Side-chain replacements in a nanobody directed at cleavage and polyadenylation specificity factor subunit 5

A strand lysine flanked by two binder aspartates was the most distinctive residue of the site on the target, cleavage and polyadenylation specificity factor subunit 5, a protein involved in processing mRNA 3′ ends. The binder was a 125-residue nanobody. All structures and effects on binding described here came from computation, and none from laboratory measurement.

Target sequence: MAAQQHQPIAMVHHQLSAVVSVQRTINLYNLEKYTFGKKEAQMEKDTSVAARLLRMKDMYEREGMRRTVDAVLLVHQHNHPHVLLLQIGNTFFKLPGGRLKPGENEVDGLKRKLTKKLAPNYSNYQLDWEVGELLCQWWRPNFETLQYPYIPPHITRPKECKKIFLVQLPERCVFAVPKNLKLLAVPIFDLYDNASQYGPIISSLPQTLGRFNFTYL

Starting nanobody sequence: QVQLVESGGGLVQAGGSLRLSCAASGRTFSIKIMGWFRQAPGKEREFVAAIYWRFGYTYYADSVKGRFTISRDNAKNTVYLQMNSLKPEDTAVYYCAASSPYPVMIDDSDVYDYWGQGTQVTVSS

Residues were numbered sequentially along each chain, without an antibody numbering scheme. That lysine, target Lys38, formed salt bridges with Asp108 and Asp110 of the binder's CDR3. The same loop ran along the target strand from Lys182 to Pro187, while CDR2 lay against target Gln77, His78, His80, Pro187 and Phe189. Each trial altered the working design, meaning the best so far, and was compared with it.

Trial 1. Y102T+D113Y altered two CDR3 residues. Binder Tyr102 had shared a backbone hydrogen bond with target Ala185 and rested against Val186, Pro187 and Asp190, while binder Asp113 had formed a salt bridge with target Lys182. In essence, the pair pushed predicted binding far downward. The complex could no longer be placed reliably, so new contacts could not be assigned. Losing both an aromatic surface and a charge pair was a plausible cause, but their shares were unknown.

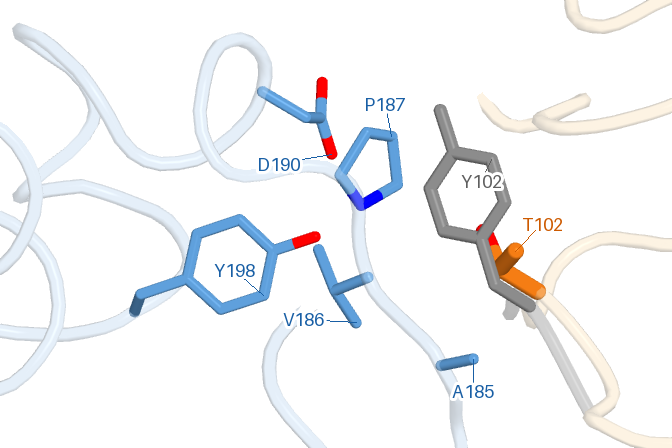
Y102T is shown near target Ala185, Val186, Pro187 and Asp190, with the old side chain gray, the new one orange and target residues blue. The close-ups each come from a single predicted structure, whose polar contacts are dashed; the text counts only contacts that most of the models share.

Trial 2. V104S+D113V also lay in CDR3. Binder Val104 had nestled among target Leu31, Phe36, Leu183, Leu184 and Ala185, with a backbone hydrogen bond to Leu183, and binder Asp113 had paired with target Lys182. The predicted effect was much weaker binding. The nanobody shifted, Ser104 made a backbone hydrogen bond to target Gln77 instead, and Val113 found no stable partner. A small polar side chain probably suited the hydrophobic pocket poorly, although the lost salt bridge could also have contributed.

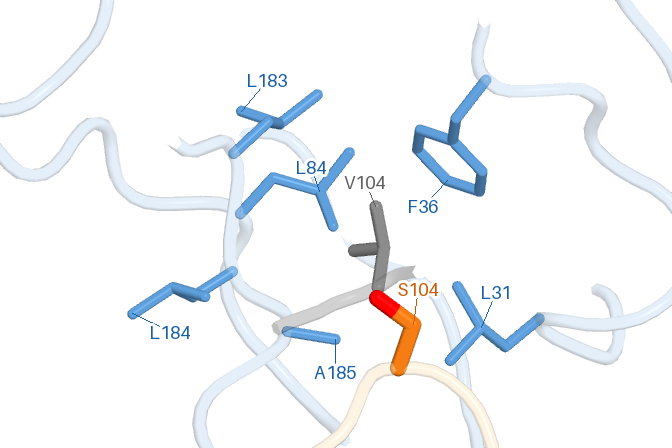
V104S is shown with target Leu31, Phe36, Leu183, Leu184 and Ala185.

Trial 3. Y102N replaced only the binder tyrosine that had covered target Val186, Pro187 and Asp190. Predicted binding strength was far lower than for the working design. Asn102 touched only Val186, the backbone bond to Ala185 disappeared, and the binder moved so that its Tyr52 left target Gln77 for Pro187, Phe189 and Asp190. This single replacement suggested that the ring at position 102 helped hold CDR3 against the target strand.

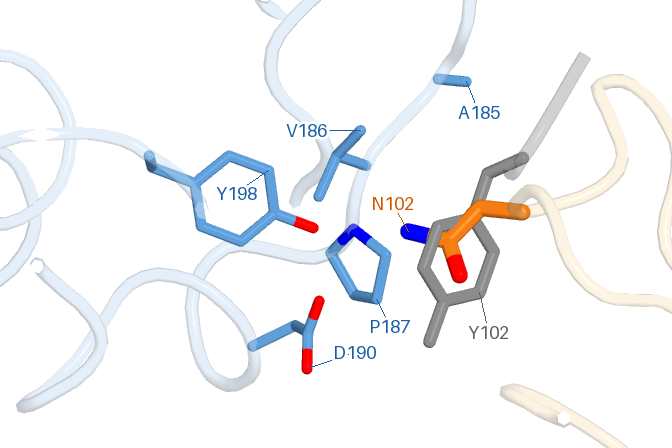
Y102N is shown with target Ala185, Val186, Pro187 and Asp190.

Trial 4. Y52L+Y102R replaced binder Tyr52, a CDR2 residue hydrogen-bonded to target Gln77, together with Tyr102 on the Ala185–Pro187 stretch. Applied to this binder, the pair was predicted to be detrimental. Leu52 only grazed Gln77. Arg102 kept the backbone bond to Ala185 but lost the tyrosine's packing and formed no salt bridge with nearby Asp190. A flexible charged chain seemed a poor substitute for a flat ring, though Leu52 might have shared the blame.

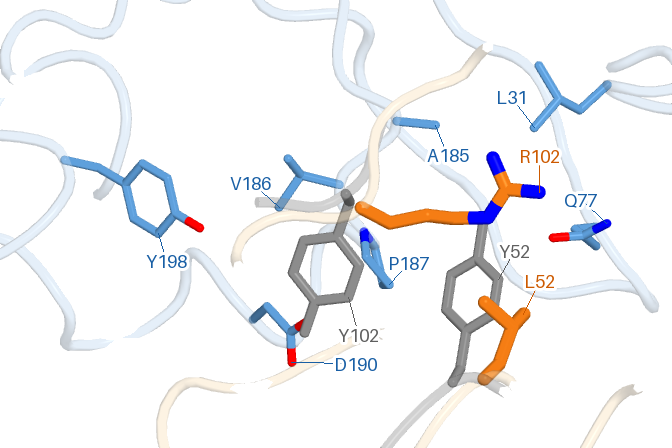
Y52L+Y102R is shown with target Gln77, Ala185, Val186, Pro187 and Asp190.

Trial 5. Y59N shortened another CDR2 residue that had hydrogen-bonded to target Gln77. With this replacement, the complex was expected to form about as readily. Asn59 made no lasting contact with the target, so the tyrosine's hydrogen bond appeared dispensable, perhaps because water could take its place. The working design kept Tyr59.

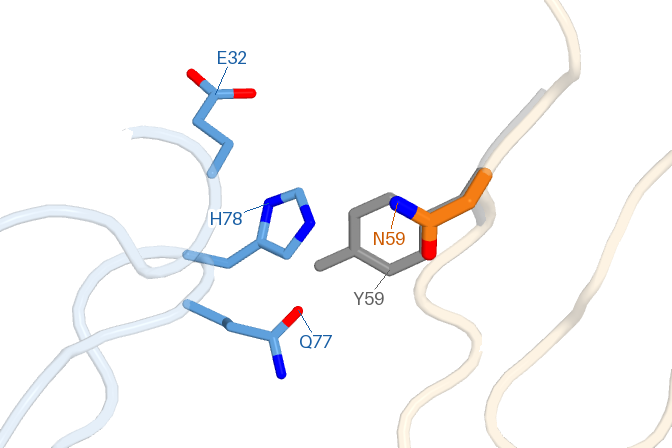
Y59N is shown with target Glu32, Gln77 and His78.

Trial 6. Y52N+R54S changed two CDR2 residues. Binder Tyr52 had hydrogen-bonded to target Gln77, and binder Arg54 had only brushed target Asp190. Modelled binding afterward was about the same. Neither new residue held a steady contact, but binder Phe55 gained packing against target His80, and binder Tyr57 a hydrogen bond to the Gln77 backbone. These neighbours may have compensated for the loss. The pair was not adopted.

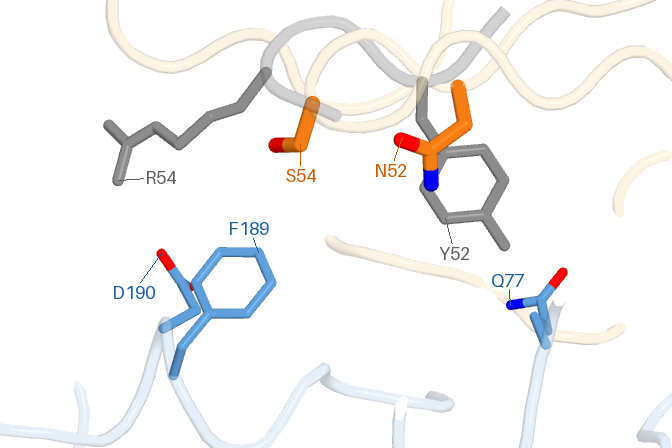
Y52N+R54S is shown with target Gln77, Phe189 and Asp190.

Trial 7. Y57W enlarged a CDR2 residue that had lain against target Gln77 and His78 and hydrogen-bonded to His80. In essence, the replacement pushed predicted binding upward. Trp57 gave up that hydrogen bond but packed against Gln77, His78, His80 and His82 together. The broader indole ring probably covered this histidine-rich patch more fully, outweighing the lost polar contact. Y57W entered the working design.

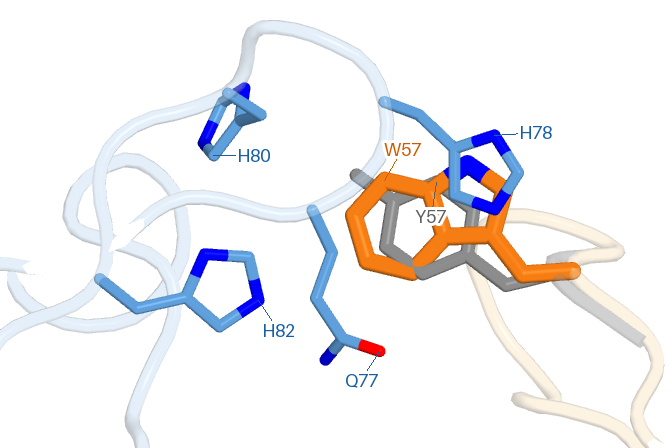
Y57W is shown with target Gln77, His78, His80 and His82.

Trial 8. Y52L+R54L placed two leucines in CDR2. Binder Tyr52 still bonded to target Gln77, and in the updated working design binder Arg54 lay against helical target Phe189 and formed a salt bridge with Asp190. The expected effect was weaker binding. Leu52 had no consistent partner, and Leu54 barely reached Phe189. Since small polar residues had been tolerated here in trial 6, albeit before Y57W, nonpolar groups left with little to pack against may have been part of the cost.

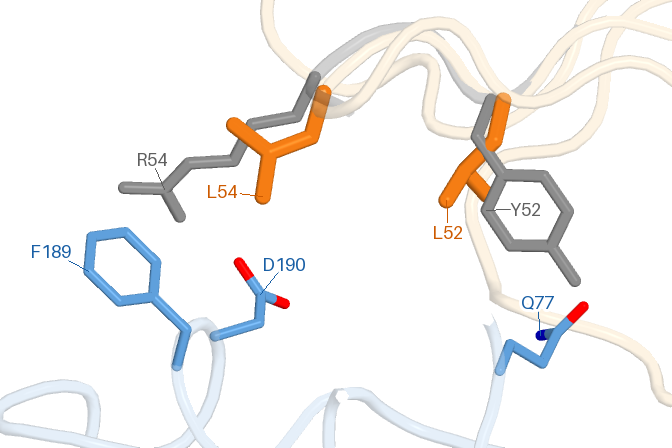
Y52L+R54L is shown with target Gln77, Phe189 and Asp190.

Trial 9. F55L+Y102H replaced binder Phe55 in CDR2, which had rested on target Pro187 and Phe189, and binder Tyr102, which had spanned Ala185 to Pro187 and Asp190. Predicted binding strength was lower than for the working design. Leu55 retained only Phe189. His102 preserved the backbone bond and the packing on Val186 and Pro187, and it hydrogen-bonded to Asp190. Its smaller, more polar ring may have covered the surface less well, but this trial alone could not separate the two replacements.

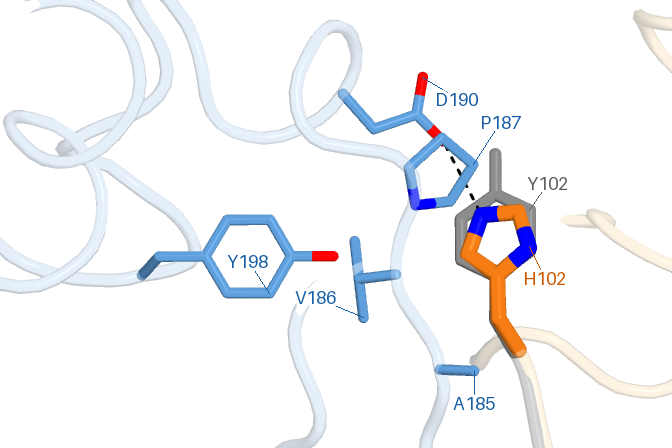
Y102H is shown with target Ala185, Val186, Pro187 and Asp190.

Trial 10. F55L was then tried alone, again removing the binder ring that had touched target Pro187 and Phe189. The replacement was predicted to be roughly neutral for binding. Leu55 kept its contact with Phe189 but not with Pro187, and binder Arg54 lost its salt bridge to target Asp190. An aliphatic side chain thus seemed sufficient here, pointing to His102 as the main liability in trial 9. Phe55 was retained.

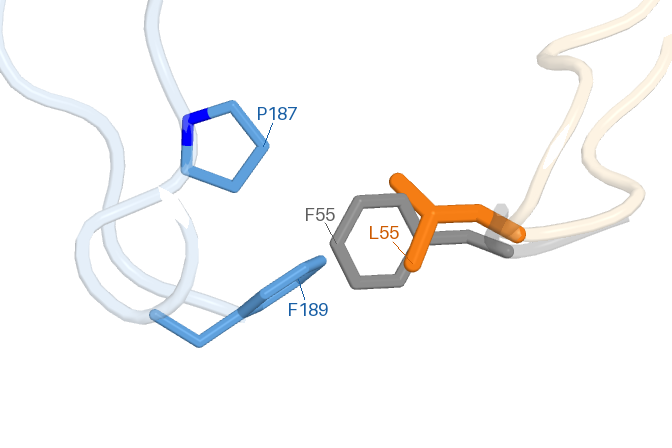
F55L is shown with target Pro187 and Phe189.

Trial 11. Y52R introduced a positive charge where binder Tyr52 had hydrogen-bonded to target Gln77. With this replacement, the complex was expected to form less readily. Arg52 made only glancing contact with Gln77. The missing bond did not fully explain the result, because Asn52 had also lacked it in trial 6. A long charged side chain without an acidic partner may have been harder to accommodate.

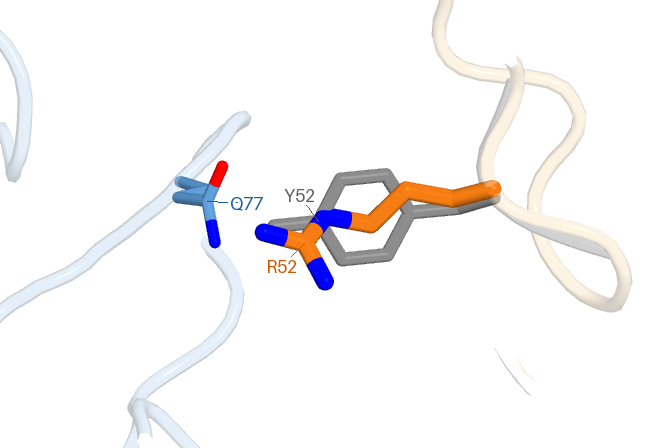
Y52R is shown with target Gln77.

Trial 12. R54S shortened the binder arginine that had leaned on target Phe189 and paired with Asp190. Computed binding afterward was essentially the same. Ser54 made no persistent contact, while binder Lys32 in CDR1 regained the salt bridge to Asp190 that it had made in the starting design. Either basic residue could apparently serve this acidic one. The working design kept Arg54.

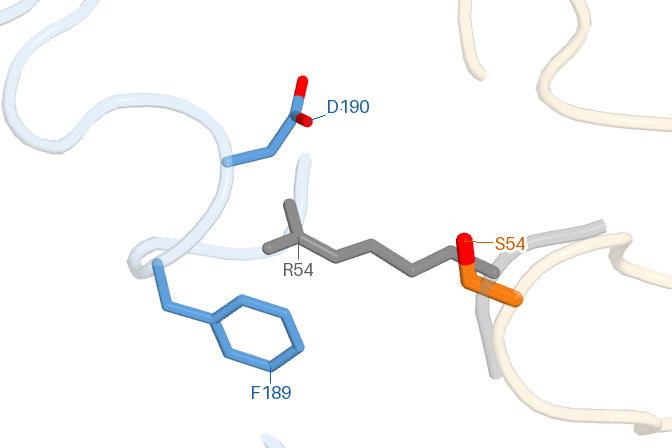
R54S is shown with target Phe189 and Asp190.

Trial 13. R54F+Y102V replaced binder Arg54, which had contacted target Phe189 and Asp190, and binder Tyr102, which had lain over Val186, Pro187 and Asp190. Overall, the pair pushed predicted binding sharply downward. Phe54 packed against Phe189 and binder Lys32 took over Asp190, but binder Phe55 left Phe189. Val102 kept only its backbone bond to Ala185. Given trials 3 and 12, the missing ring at position 102 was the likelier cause, although Phe54 was never tried alone.

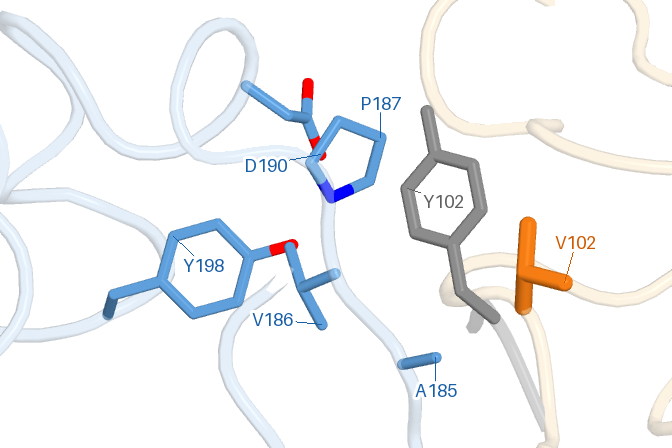
Y102V is shown with target Ala185, Val186, Pro187 and Asp190.

Trial 14. W57G+Y102F removed the binder indole that had covered target Gln77, His78, His80 and His82, along with the hydroxyl of Tyr102 beside target Val186, Pro187 and Asp190. The computed effect was far weaker binding. Gly57 scarcely touched His78, whereas Phe102 reproduced the tyrosine's contacts. Binder Lys32 again replaced Arg54 at Asp190. Uncovering the histidine patch, perhaps with a loosening of CDR2 by glycine, was the more plausible explanation, but Phe102 was not thereby shown to be harmless.

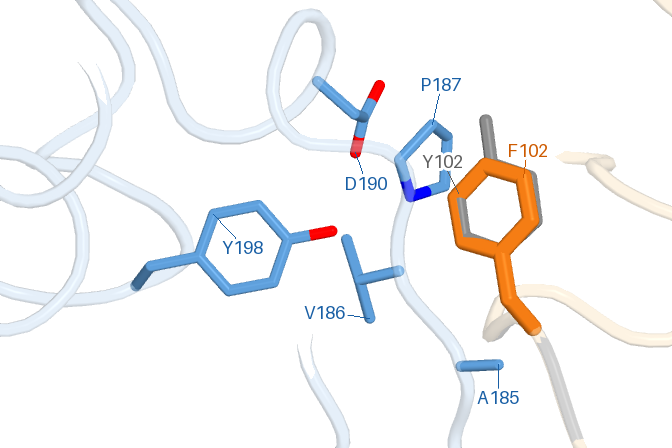
Y102F is shown with target Ala185, Val186, Pro187 and Asp190.

Trial 15. Y59T+V104W changed binder Tyr59, hydrogen-bonded to target Gln77, and binder Val104, which had sat against target Phe36 and Leu183 to Ala185. Predicted binding strength was about level with the working design. Thr59 only brushed His78. Trp104 kept the backbone bond to Leu183 and reached further, to target Leu31, Tyr34, Val75 and Leu84. However, binder Trp57 lost its contact with target Gln77, Pro101 with Gln87, and Asp108 with Lys38. The pocket evidently accepted a large ring, but these losses may have offset any gain, and the pair was not carried forward.

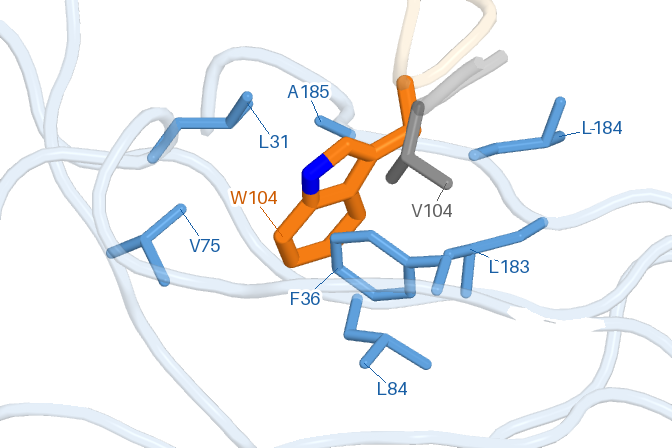
V104W is shown with target Leu31, Phe36, Val75, Leu84, Leu183 and Ala185.

Trial 16. P103I+V111E altered two lightly engaged CDR3 residues. Binder Pro103 had skimmed target Leu183 and Leu184, and binder Val111 had grazed target Lys182. Applied to this binder, the pair was predicted to be beneficial. Ile103 remained in light contact, whereas Glu111 formed a salt bridge with Lys38 and a backbone hydrogen bond to Lys182. Binder Asp110 gave up its own bridge to Lys38, and binder Met105 gained contact with target Gly37. A carboxylate probably suited these two lysines better than valine, although a contribution from removing the proline could not be excluded. Both replacements entered the working design.

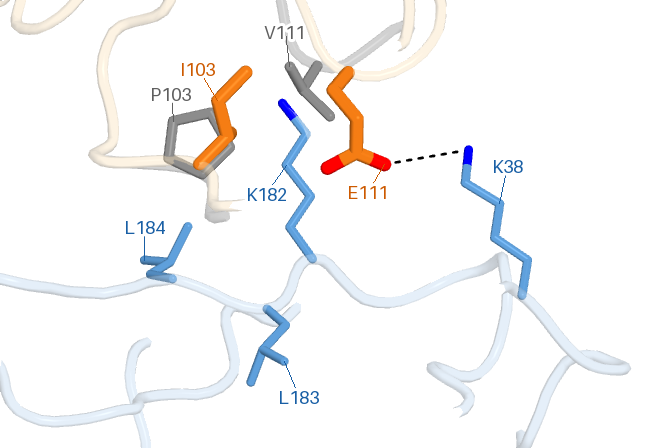
P103I+V111E is shown with target Lys38, Lys182, Leu183 and Leu184.

The best design overall carried Y57W+P103I+V111E. It was predicted to bind far better than the starting nanobody, and its interface was modelled with confidence.

Final nanobody sequence: QVQLVESGGGLVQAGGSLRLSCAASGRTFSIKIMGWFRQAPGKEREFVAAIYWRFGWTYYADSVKGRFTISRDNAKNTVYLQMNSLKPEDTAVYYCAASSPYIVMIDDSDEYDYWGQGTQVTVSS

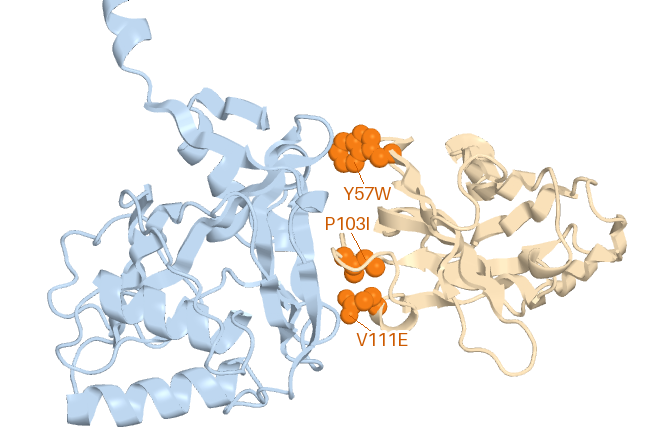
The whole final complex is shown with the target pale blue, the binder pale orange and the side chains that differ from the start as orange spheres.

The predictions favored a binder whose CDR3 made backbone hydrogen bonds to target Leu183 and Ala185, with tyrosine at position 102 covering Val186, Pro187 and Asp190. Phenylalanine kept those contacts but was never assessed alone, and every variant with a smaller or charged residue there fared worse. Position 104 appeared to need a hydrophobic side chain for the pocket around target Phe36 and Leu183, with no evident advantage from extra bulk. Acidic residues at binder positions 108, 111 and 113 complemented target Lys38 and Lys182, though none was tested in isolation.

In CDR2, the predictions favored a broad aromatic ring at position 57, with tryptophan covering target Gln77, His78, His80 and His82. Positions 54, 55 and 59 were more forgiving, accepting serine, leucine and asparagine, respectively. The results argued against arginine at position 52 and, less directly, against leucine at 52, glycine at 57 and serine at 104.